Editing a minibinder against a bacterial DUF6922 protein

Our target is a bacterial DUF6922 domain-containing protein.

Target sequence: MRKNKLPEFLKKYFWDVDFEKIDEEKGALFIIHRFLDRGNDKAIRWMWRTYSKNLISEVITKRRGFSPKTANFWADLLNIDKRKVVCLQTPYLKMRQMHWPY

Starting binder: MPESLDELFEKFPNQYFFRILPASADYIKDLSEEKIEKIFKKAGGDKFSEETYKKLAKLIWEDIQ

Co-folded model of the target and the binder:
């Protein structure tokens, strides 16, 4: 039995990597980011049971790759100061706007 | 208008946030019906009416009690 292996029901979220090699502890930021972006209700409940609120809040705050809508949702829900949320800052929003012609 | 959470998810399957908020509720200390309404209005914008957002927030809030 591999230590810190993810439950099988989460395999569908990790099509782009070797699921069996994902480590729950070492891959925490990557896993949290994936579930905040696209996890269903079961994945989100598992995330909350597995990682601290502080770590989850750090992912929302500091990581790129969230749409403004997703970042706003989590920041509002978790009472995160939006001035600290990378995906809601003007430079990031302008960059997305330039790459989104319509 | 949906009258239950199950009906809500059937009618609006692409409204991901409606499922995620109940799944997070046990870990949010200051949640309220009013906060839920504000979050949904910001996420959905003019997609729904003010009345609709109030009803959605009530349904979610009652489910997580």
């Amino acid at each position: 039995m591999r230590k810190n292996k993810l439950p099988e029901f989460l395999k569908k979220y990790f099509w782009d990597v070797d699921f069996e090699k994902i480590d729950e502890e070492k891959g925490a930021l990557f896993i949290i980011h994936r579930f905040l972006d696209r996890g269903n209700d079961k994945a989100i409940r598992w995330m909350w049971r597995t990682y601290s609120k502080n770590l989850i809040s750090e992912v929302i705050t500091k990581r790129r790759g969230f749409s403004p809508k997703t970042a706003n949702f989590w920041a509002d829900l978790l009472n995160i100061d939006k001035r600290k949320v990378v995906c809601l800052q003007t430079p990031y929003l302008k960059m997305r706007q330039m790459h989104w012609p319509y | 208008m949906p009258e239950s959470l199950d009906e809500l998810f059937e009618k609006f399957p692409n409204q991901y946030f409606f499922r995620i908020l109940p799944a997070s509720a046990d870990y949010i200390k200051d949640l309220s019906e009013e906060k839920i309404e504000k979050i949904f209005k910001k996420a959905g914008g003019d997609k729904f009416s003010e009345e609709t957002y109030k009803k959605l927030a009530k349904l979610i809030w009652e489910d997580i009690q």

Everything we say here about structures and binding comes from computed predictions, not from measurement.

We begin with F17L+P22K+A43V, and predicted affinity increases. In the binder's second helix, Leu17 packs on the target's Phe73, where Phe17 had no steady partner, while Lys22 loses proline's faint touch on target Arg45. In the third helix, Val43 trades alanine's backbone hydrogen bond to target Lys69 for a light touch on Phe73. Binder Phe9 also reaches Phe73, so covering that ring may help, though no single edit can take the credit. This becomes the parent sequence.

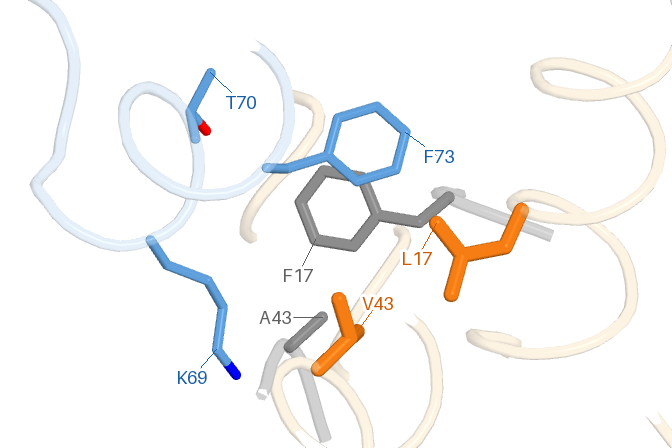
F17L and A43V beside target Lys69, Thr70 and Phe73, with old side chains gray, new ones orange and target residues blue. Only one of the repeated predictions is pictured each time, with dashes for its possible hydrogen bonds; only those that persist from model to model count as bonds in the text.

The second step is P2M+I28V+K29Y, and computed binding goes down sharply. All three positions lie in binder loops. In the parent, Pro2 rests on target Lys12, Tyr13 and Trp15, Ile28 lies against target Leu77 and Leu78, and Lys29 only grazes the surface. The variant cannot be placed reliably, so we cannot tell which edit matters, and we keep the parent.

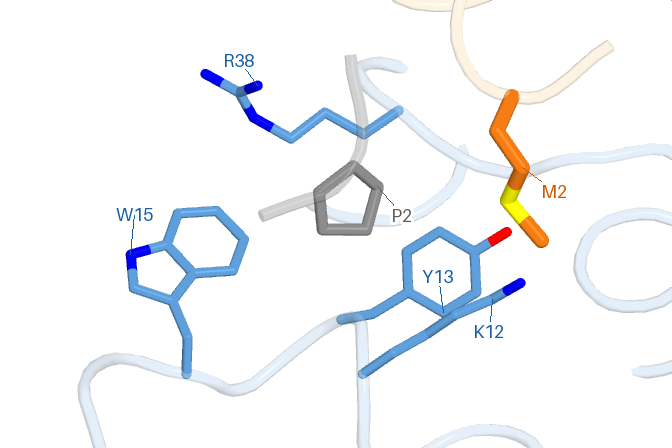
P2M laid onto the earlier pose, with target Lys12, Tyr13, Trp15 and Arg38.

With K35R, in the third helix, predicted affinity is essentially unchanged. Arginine keeps lysine's hydrogen bonds to the target backbone at Asp76 and Leu77, but gives up the packing on Leu77 and the bond to Asn79. Either long, positive side chain seems able to serve that backbone. Lys35 stays.

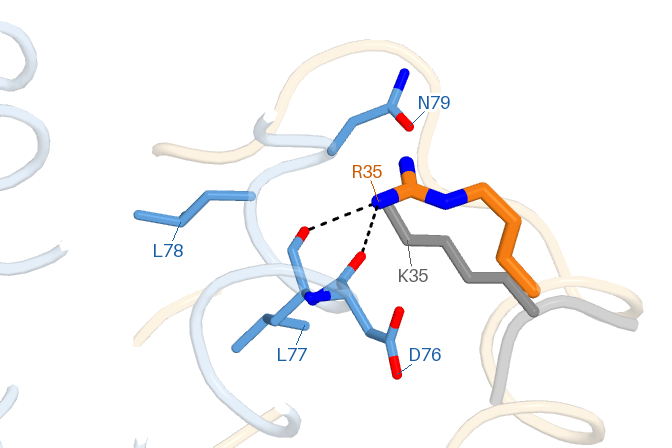
K35R with target Asp76, Leu77, Leu78 and Asn79.

Next comes D30R, and predicted affinity decreases steeply. The binder's loop residue Asp30 only brushes target Asn79, and arginine finds no lasting partner. Binder Tyr27 gains packing on target Arg49, but binder Lys35 loses its hold on target Leu77. Perhaps reversing the charge unsettles the loop and the helix that follows it. We set the edit aside.

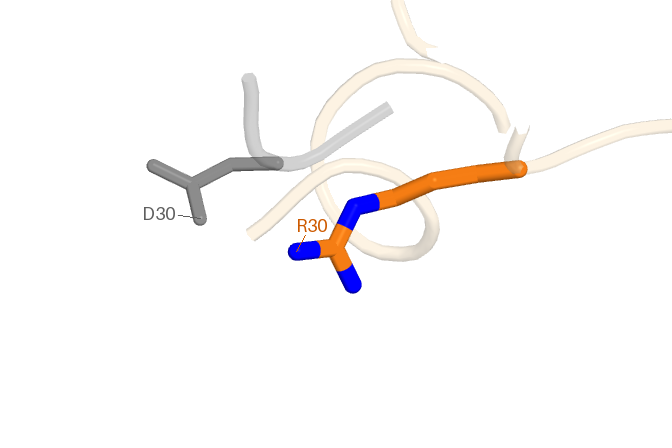
D30R with the old binder laid onto the new pose, and no target residue near enough to draw.

For S24E+Y27K+K35G, computed binding goes far down. In the parent's second helix, Ser24 hydrogen-bonds to target Trp48, and both it and Tyr27 pack on that ring. The edits put charges there and also remove the binder side chain that reaches target Asp76, Leu77 and Asn79. Any of these could hurt, and no dependable pose emerges. The parent stands.

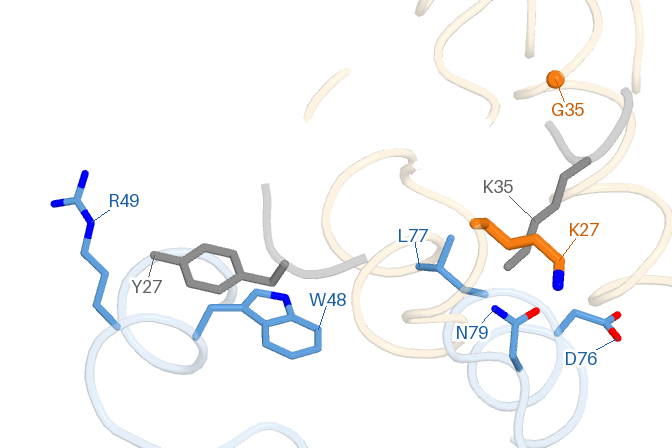
K35G and Y27K laid onto the earlier pose, with target Trp48, Arg49, Asp76, Leu77 and Asn79.

Now we take L17Y, and computed binding goes up. Leucine packed only on target Phe73, whereas tyrosine also lies against Lys69 and Thr70 and hydrogen-bonds to Thr70. The starting phenylalanine made no steady contact here, so the hydroxyl may be what secures the ring, although other residues have changed since then. Binder Ile28 gains packing on target Trp48, while the binder's N-terminus loses packing on target Lys12, Tyr13 and Trp15. This is our new parent sequence.

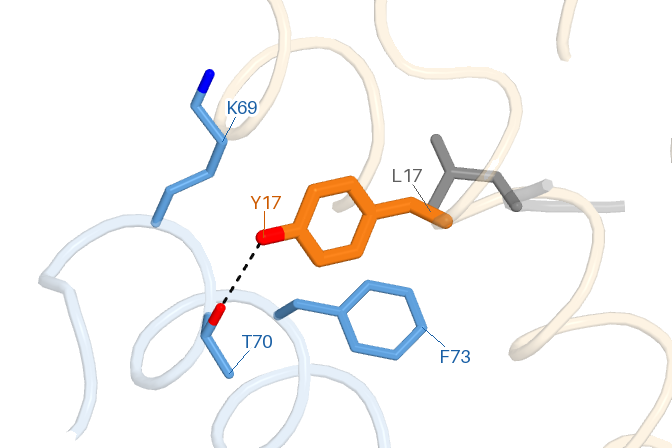
L17Y with target Lys69, Thr70 and Phe73.

Y16N+Y17K+Y27F brings a large decrease in predicted affinity. Along the second helix, Tyr16 had bonded to the backbone of target Gly39, Tyr17 had covered target Lys69, Thr70 and Phe73, and Tyr27 had leaned on target Trp48. None of the replacements holds a steady contact, and the binder shifts. Lysine may be a poor substitute for a ring beside the positive Lys69, but this step does not isolate it. The tyrosines stay.

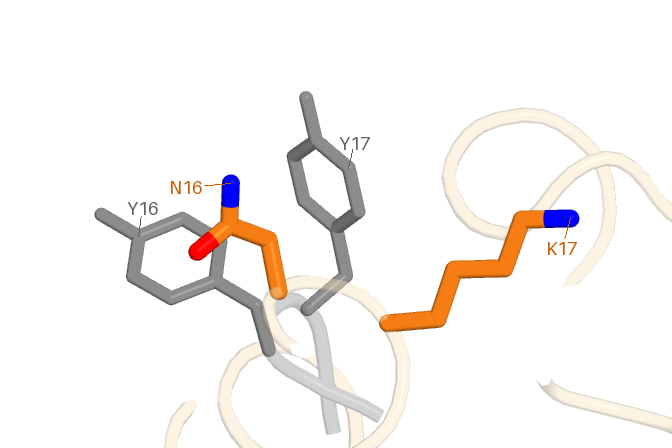
Y17K and Y16N with the old binder laid onto the new pose, and no target residue near enough to draw.

When we try D6E+Y16N+Y27F, computed binding goes down. Position 6, in the first helix, has no steady contact either way. Asn16 again lacks the bond to target Gly39, while Phe27 packs on target Trp48 and Arg49. We keep the parent. With Tyr17 retained, the drop is milder than in the previous step, which points to Y17K as a major cost there.

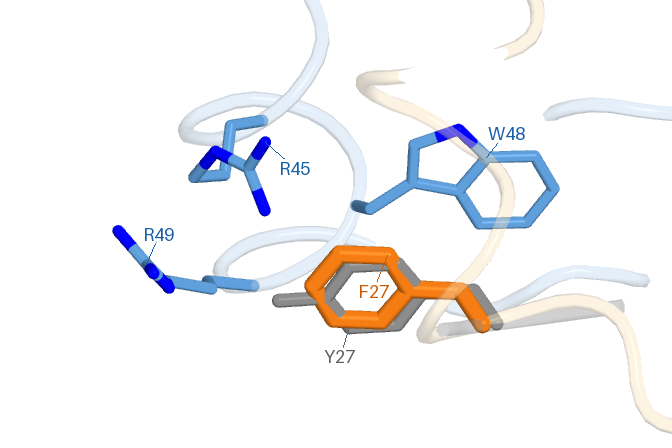
Y27F with target Arg45, Trp48 and Arg49.

On its own, Y27F also decreases predicted affinity. Phenylalanine keeps the packing on target Trp48 and adds Arg49, and the missing hydroxyl had no identified bond to the target. The contacts do not explain this loss, and they show that touching more residues is no guarantee of improvement. Tyr27 remains.

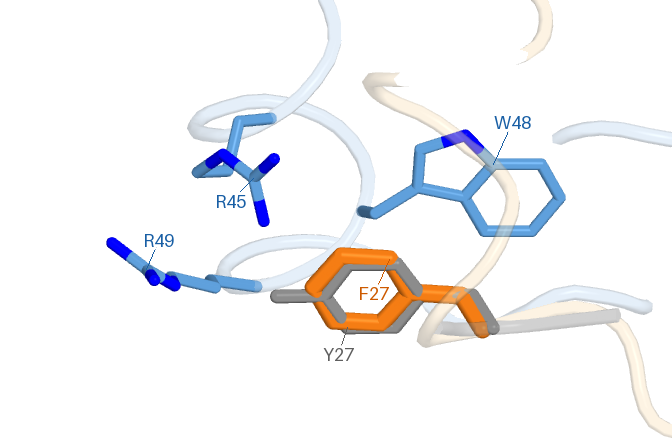
Y27F as a single edit, with target Arg45, Trp48 and Arg49.

We return to the loop with D30H, and computed binding goes down a long way. In this parent, Asp30 hydrogen-bonds to target Asn79, and histidine does not. The binder moves, with its Tyr17 losing the bond to target Thr70 and its Lys35 the bond to target Leu77. Together with D30R, this suggests that a small, negative side chain helps seat the binder, and we retain it.

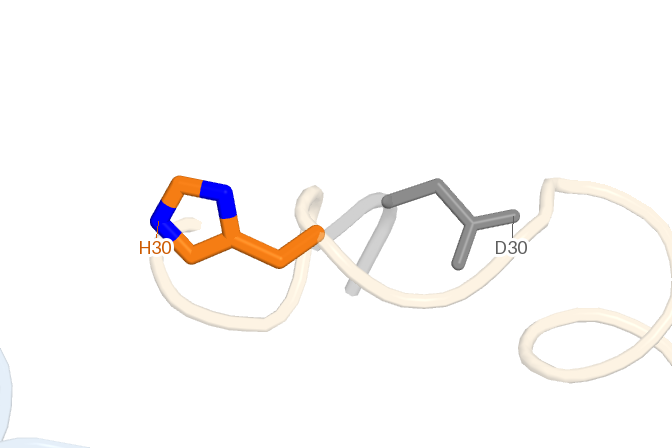
D30H with the old binder laid onto the new pose, and no target residue near enough to draw.

After D26Y, predicted affinity decreases greatly. Neither side chain at this second-helix position contacts the target steadily, yet the pose changes. The binder's N-terminus regains its packing, while its Tyr17, Asp30 and Lys35 lose bonds to target Thr70, Asn79 and Leu77, respectively. Local contacts give no reason for the movement. Asp26 stays.

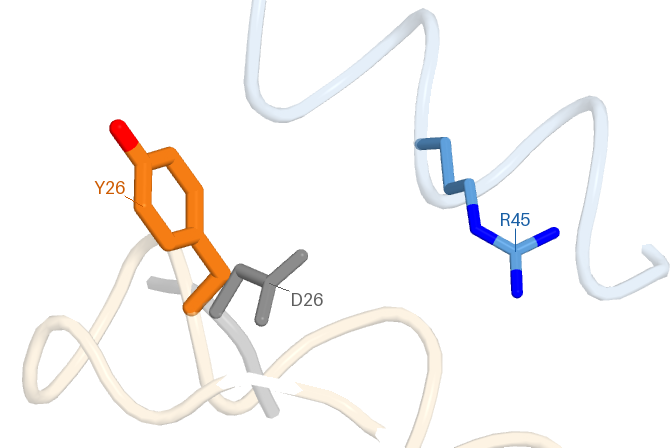
D26Y with target Arg45.

A23K sends computed binding down sharply. Ala23, in the second helix, nestles against target Asp41, Ile44 and Arg45. Lysine could in principle pair with Asp41, but the prediction finds no trustworthy pose. Most likely there is too little room, and nearby Arg45 may repel the charge. We keep alanine.

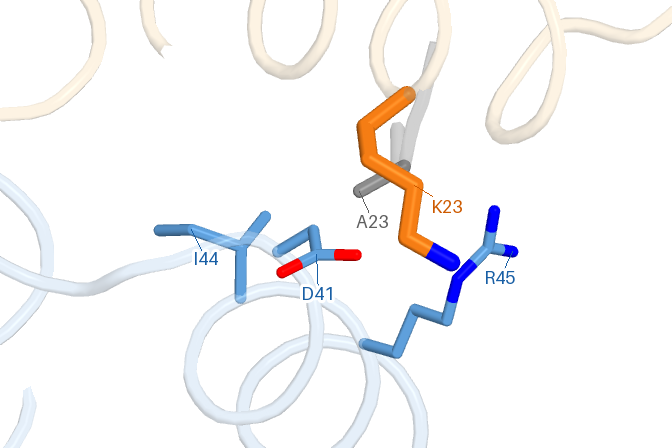
A23K laid onto the earlier pose, with target Asp41, Ile44 and Arg45.

Our next step is Y16R+Y27A+I28E, and predicted affinity decreases. Arg16 keeps the bond to the target backbone at Gly39, adds bonds to its Phe35 and Leu36, and packs on its Arg38. Ala27 and Glu28 both still touch target Trp48, but Glu28 exchanges packing on target Leu77 for a salt bridge with target Lys53. The new polar contacts may not repay the lost hydrophobic surface, though we cannot separate the edits. The parent is unchanged.

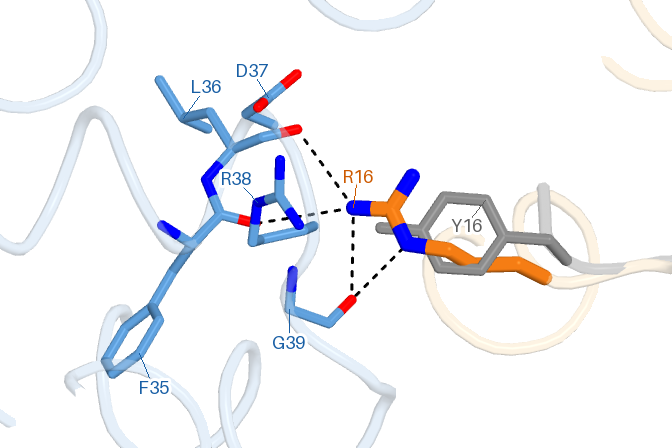
Y16R with target Phe35, Leu36, Asp37, Arg38 and Gly39.

With L21R, computed binding goes down heavily. Leu21 extends from the second helix onto target Phe73 and Leu77, and the arginine variant has no convincing placement. Burying a charge against those nonpolar side chains is probably too costly, so leucine stays.

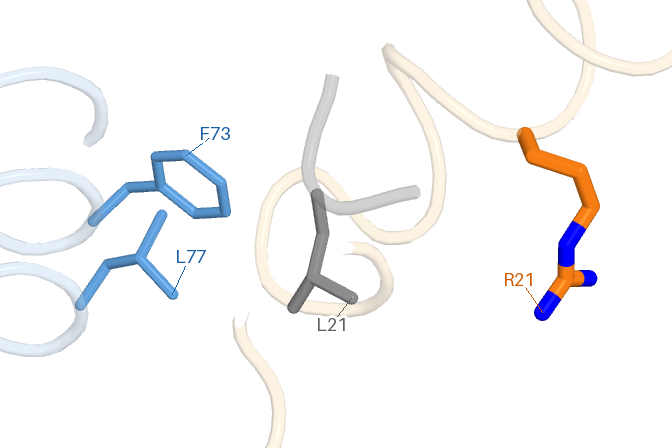
L21R laid onto the earlier pose, with target Phe73 and Leu77.

For A23W+Y27T+K35A, the decrease in predicted affinity is large. Tryptophan brings bulk to alanine's snug site by target Ile44, threonine removes the ring lying on target Trp48, and Ala35 is too short for lysine's bonds to target Leu77 and Asn79. Crowding would agree with A23K, but without a reliable pose the blame remains unassigned. We carry none of these forward.

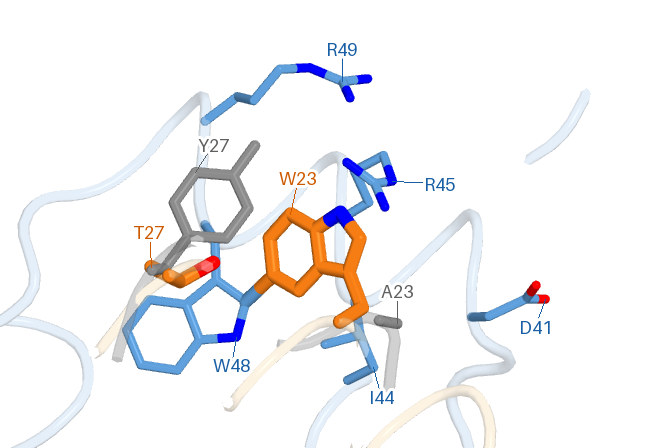
A23W and Y27T with target Asp41, Ile44, Arg45, Trp48 and Arg49.

Then we try Y27I+D30Y+V43Q, and computed binding goes far down. The edits replace the ring on target Trp48, remove the aspartate bonded to target Asn79, and put a polar amide where Val43 now packs on target Lys69 and Phe73. The binder's position is left uncertain. The result fits the other losses at position 30, without singling that edit out, and the parent stays.

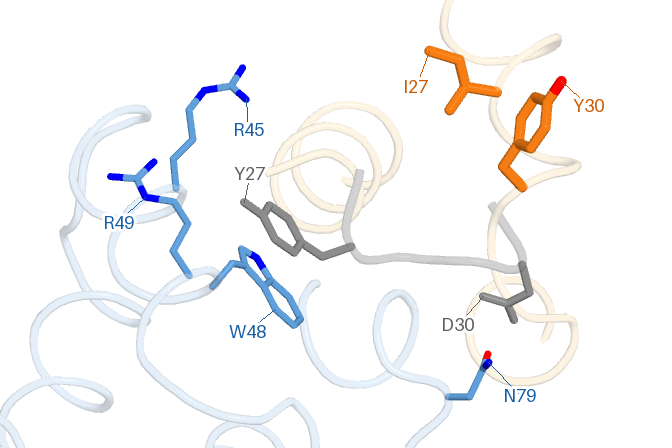
Y27I and D30Y laid onto the earlier pose, with target Arg45, Trp48, Arg49 and Asn79.

The best design is therefore the one made by L17Y, which differs from the start by F17Y+P22K+A43V. Its predicted affinity is far higher than the starting binder's, and its interface is modelled with confidence.

Final binder: MPESLDELFEKFPNQYYFRILKASADYIKDLSEEKIEKIFKKVGGDKFSEETYKKLAKLIWEDIQ

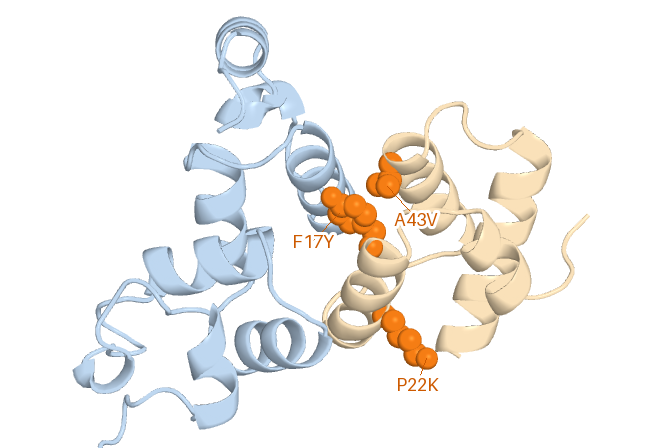
The whole final complex, with the target pale blue, the binder pale orange and side chains that differ from the start as orange spheres.

So what does this target want? The predictions favor nonpolar cover over its Phe73 and Leu77, supplied by the binder's Ile20, Leu21, Ile28, Ile39 and Val43, although only Leu21 is tested alone. At the edge of that patch, they favor tyrosine at binder position 17, with a ring for packing and a hydroxyl for target Thr70. Against the target helix carrying Ile44 and Trp48, they favor a small residue at 23 and tyrosine at 27, with Ser24 bonding to the tryptophan.

Around the rim, the modelled binder does best with Asp30 near target Asn79 and lysine or arginine at 35 to reach the backbone of target Leu77. Its Tyr16 adds a bond to target Gly39, whose worth we have not isolated. The predictions argue against a charge at binder position 21, bulk at 23 and larger replacements for Asp30. They also favor keeping Asp26, a reminder that a residue with no steady contact is not necessarily free to change.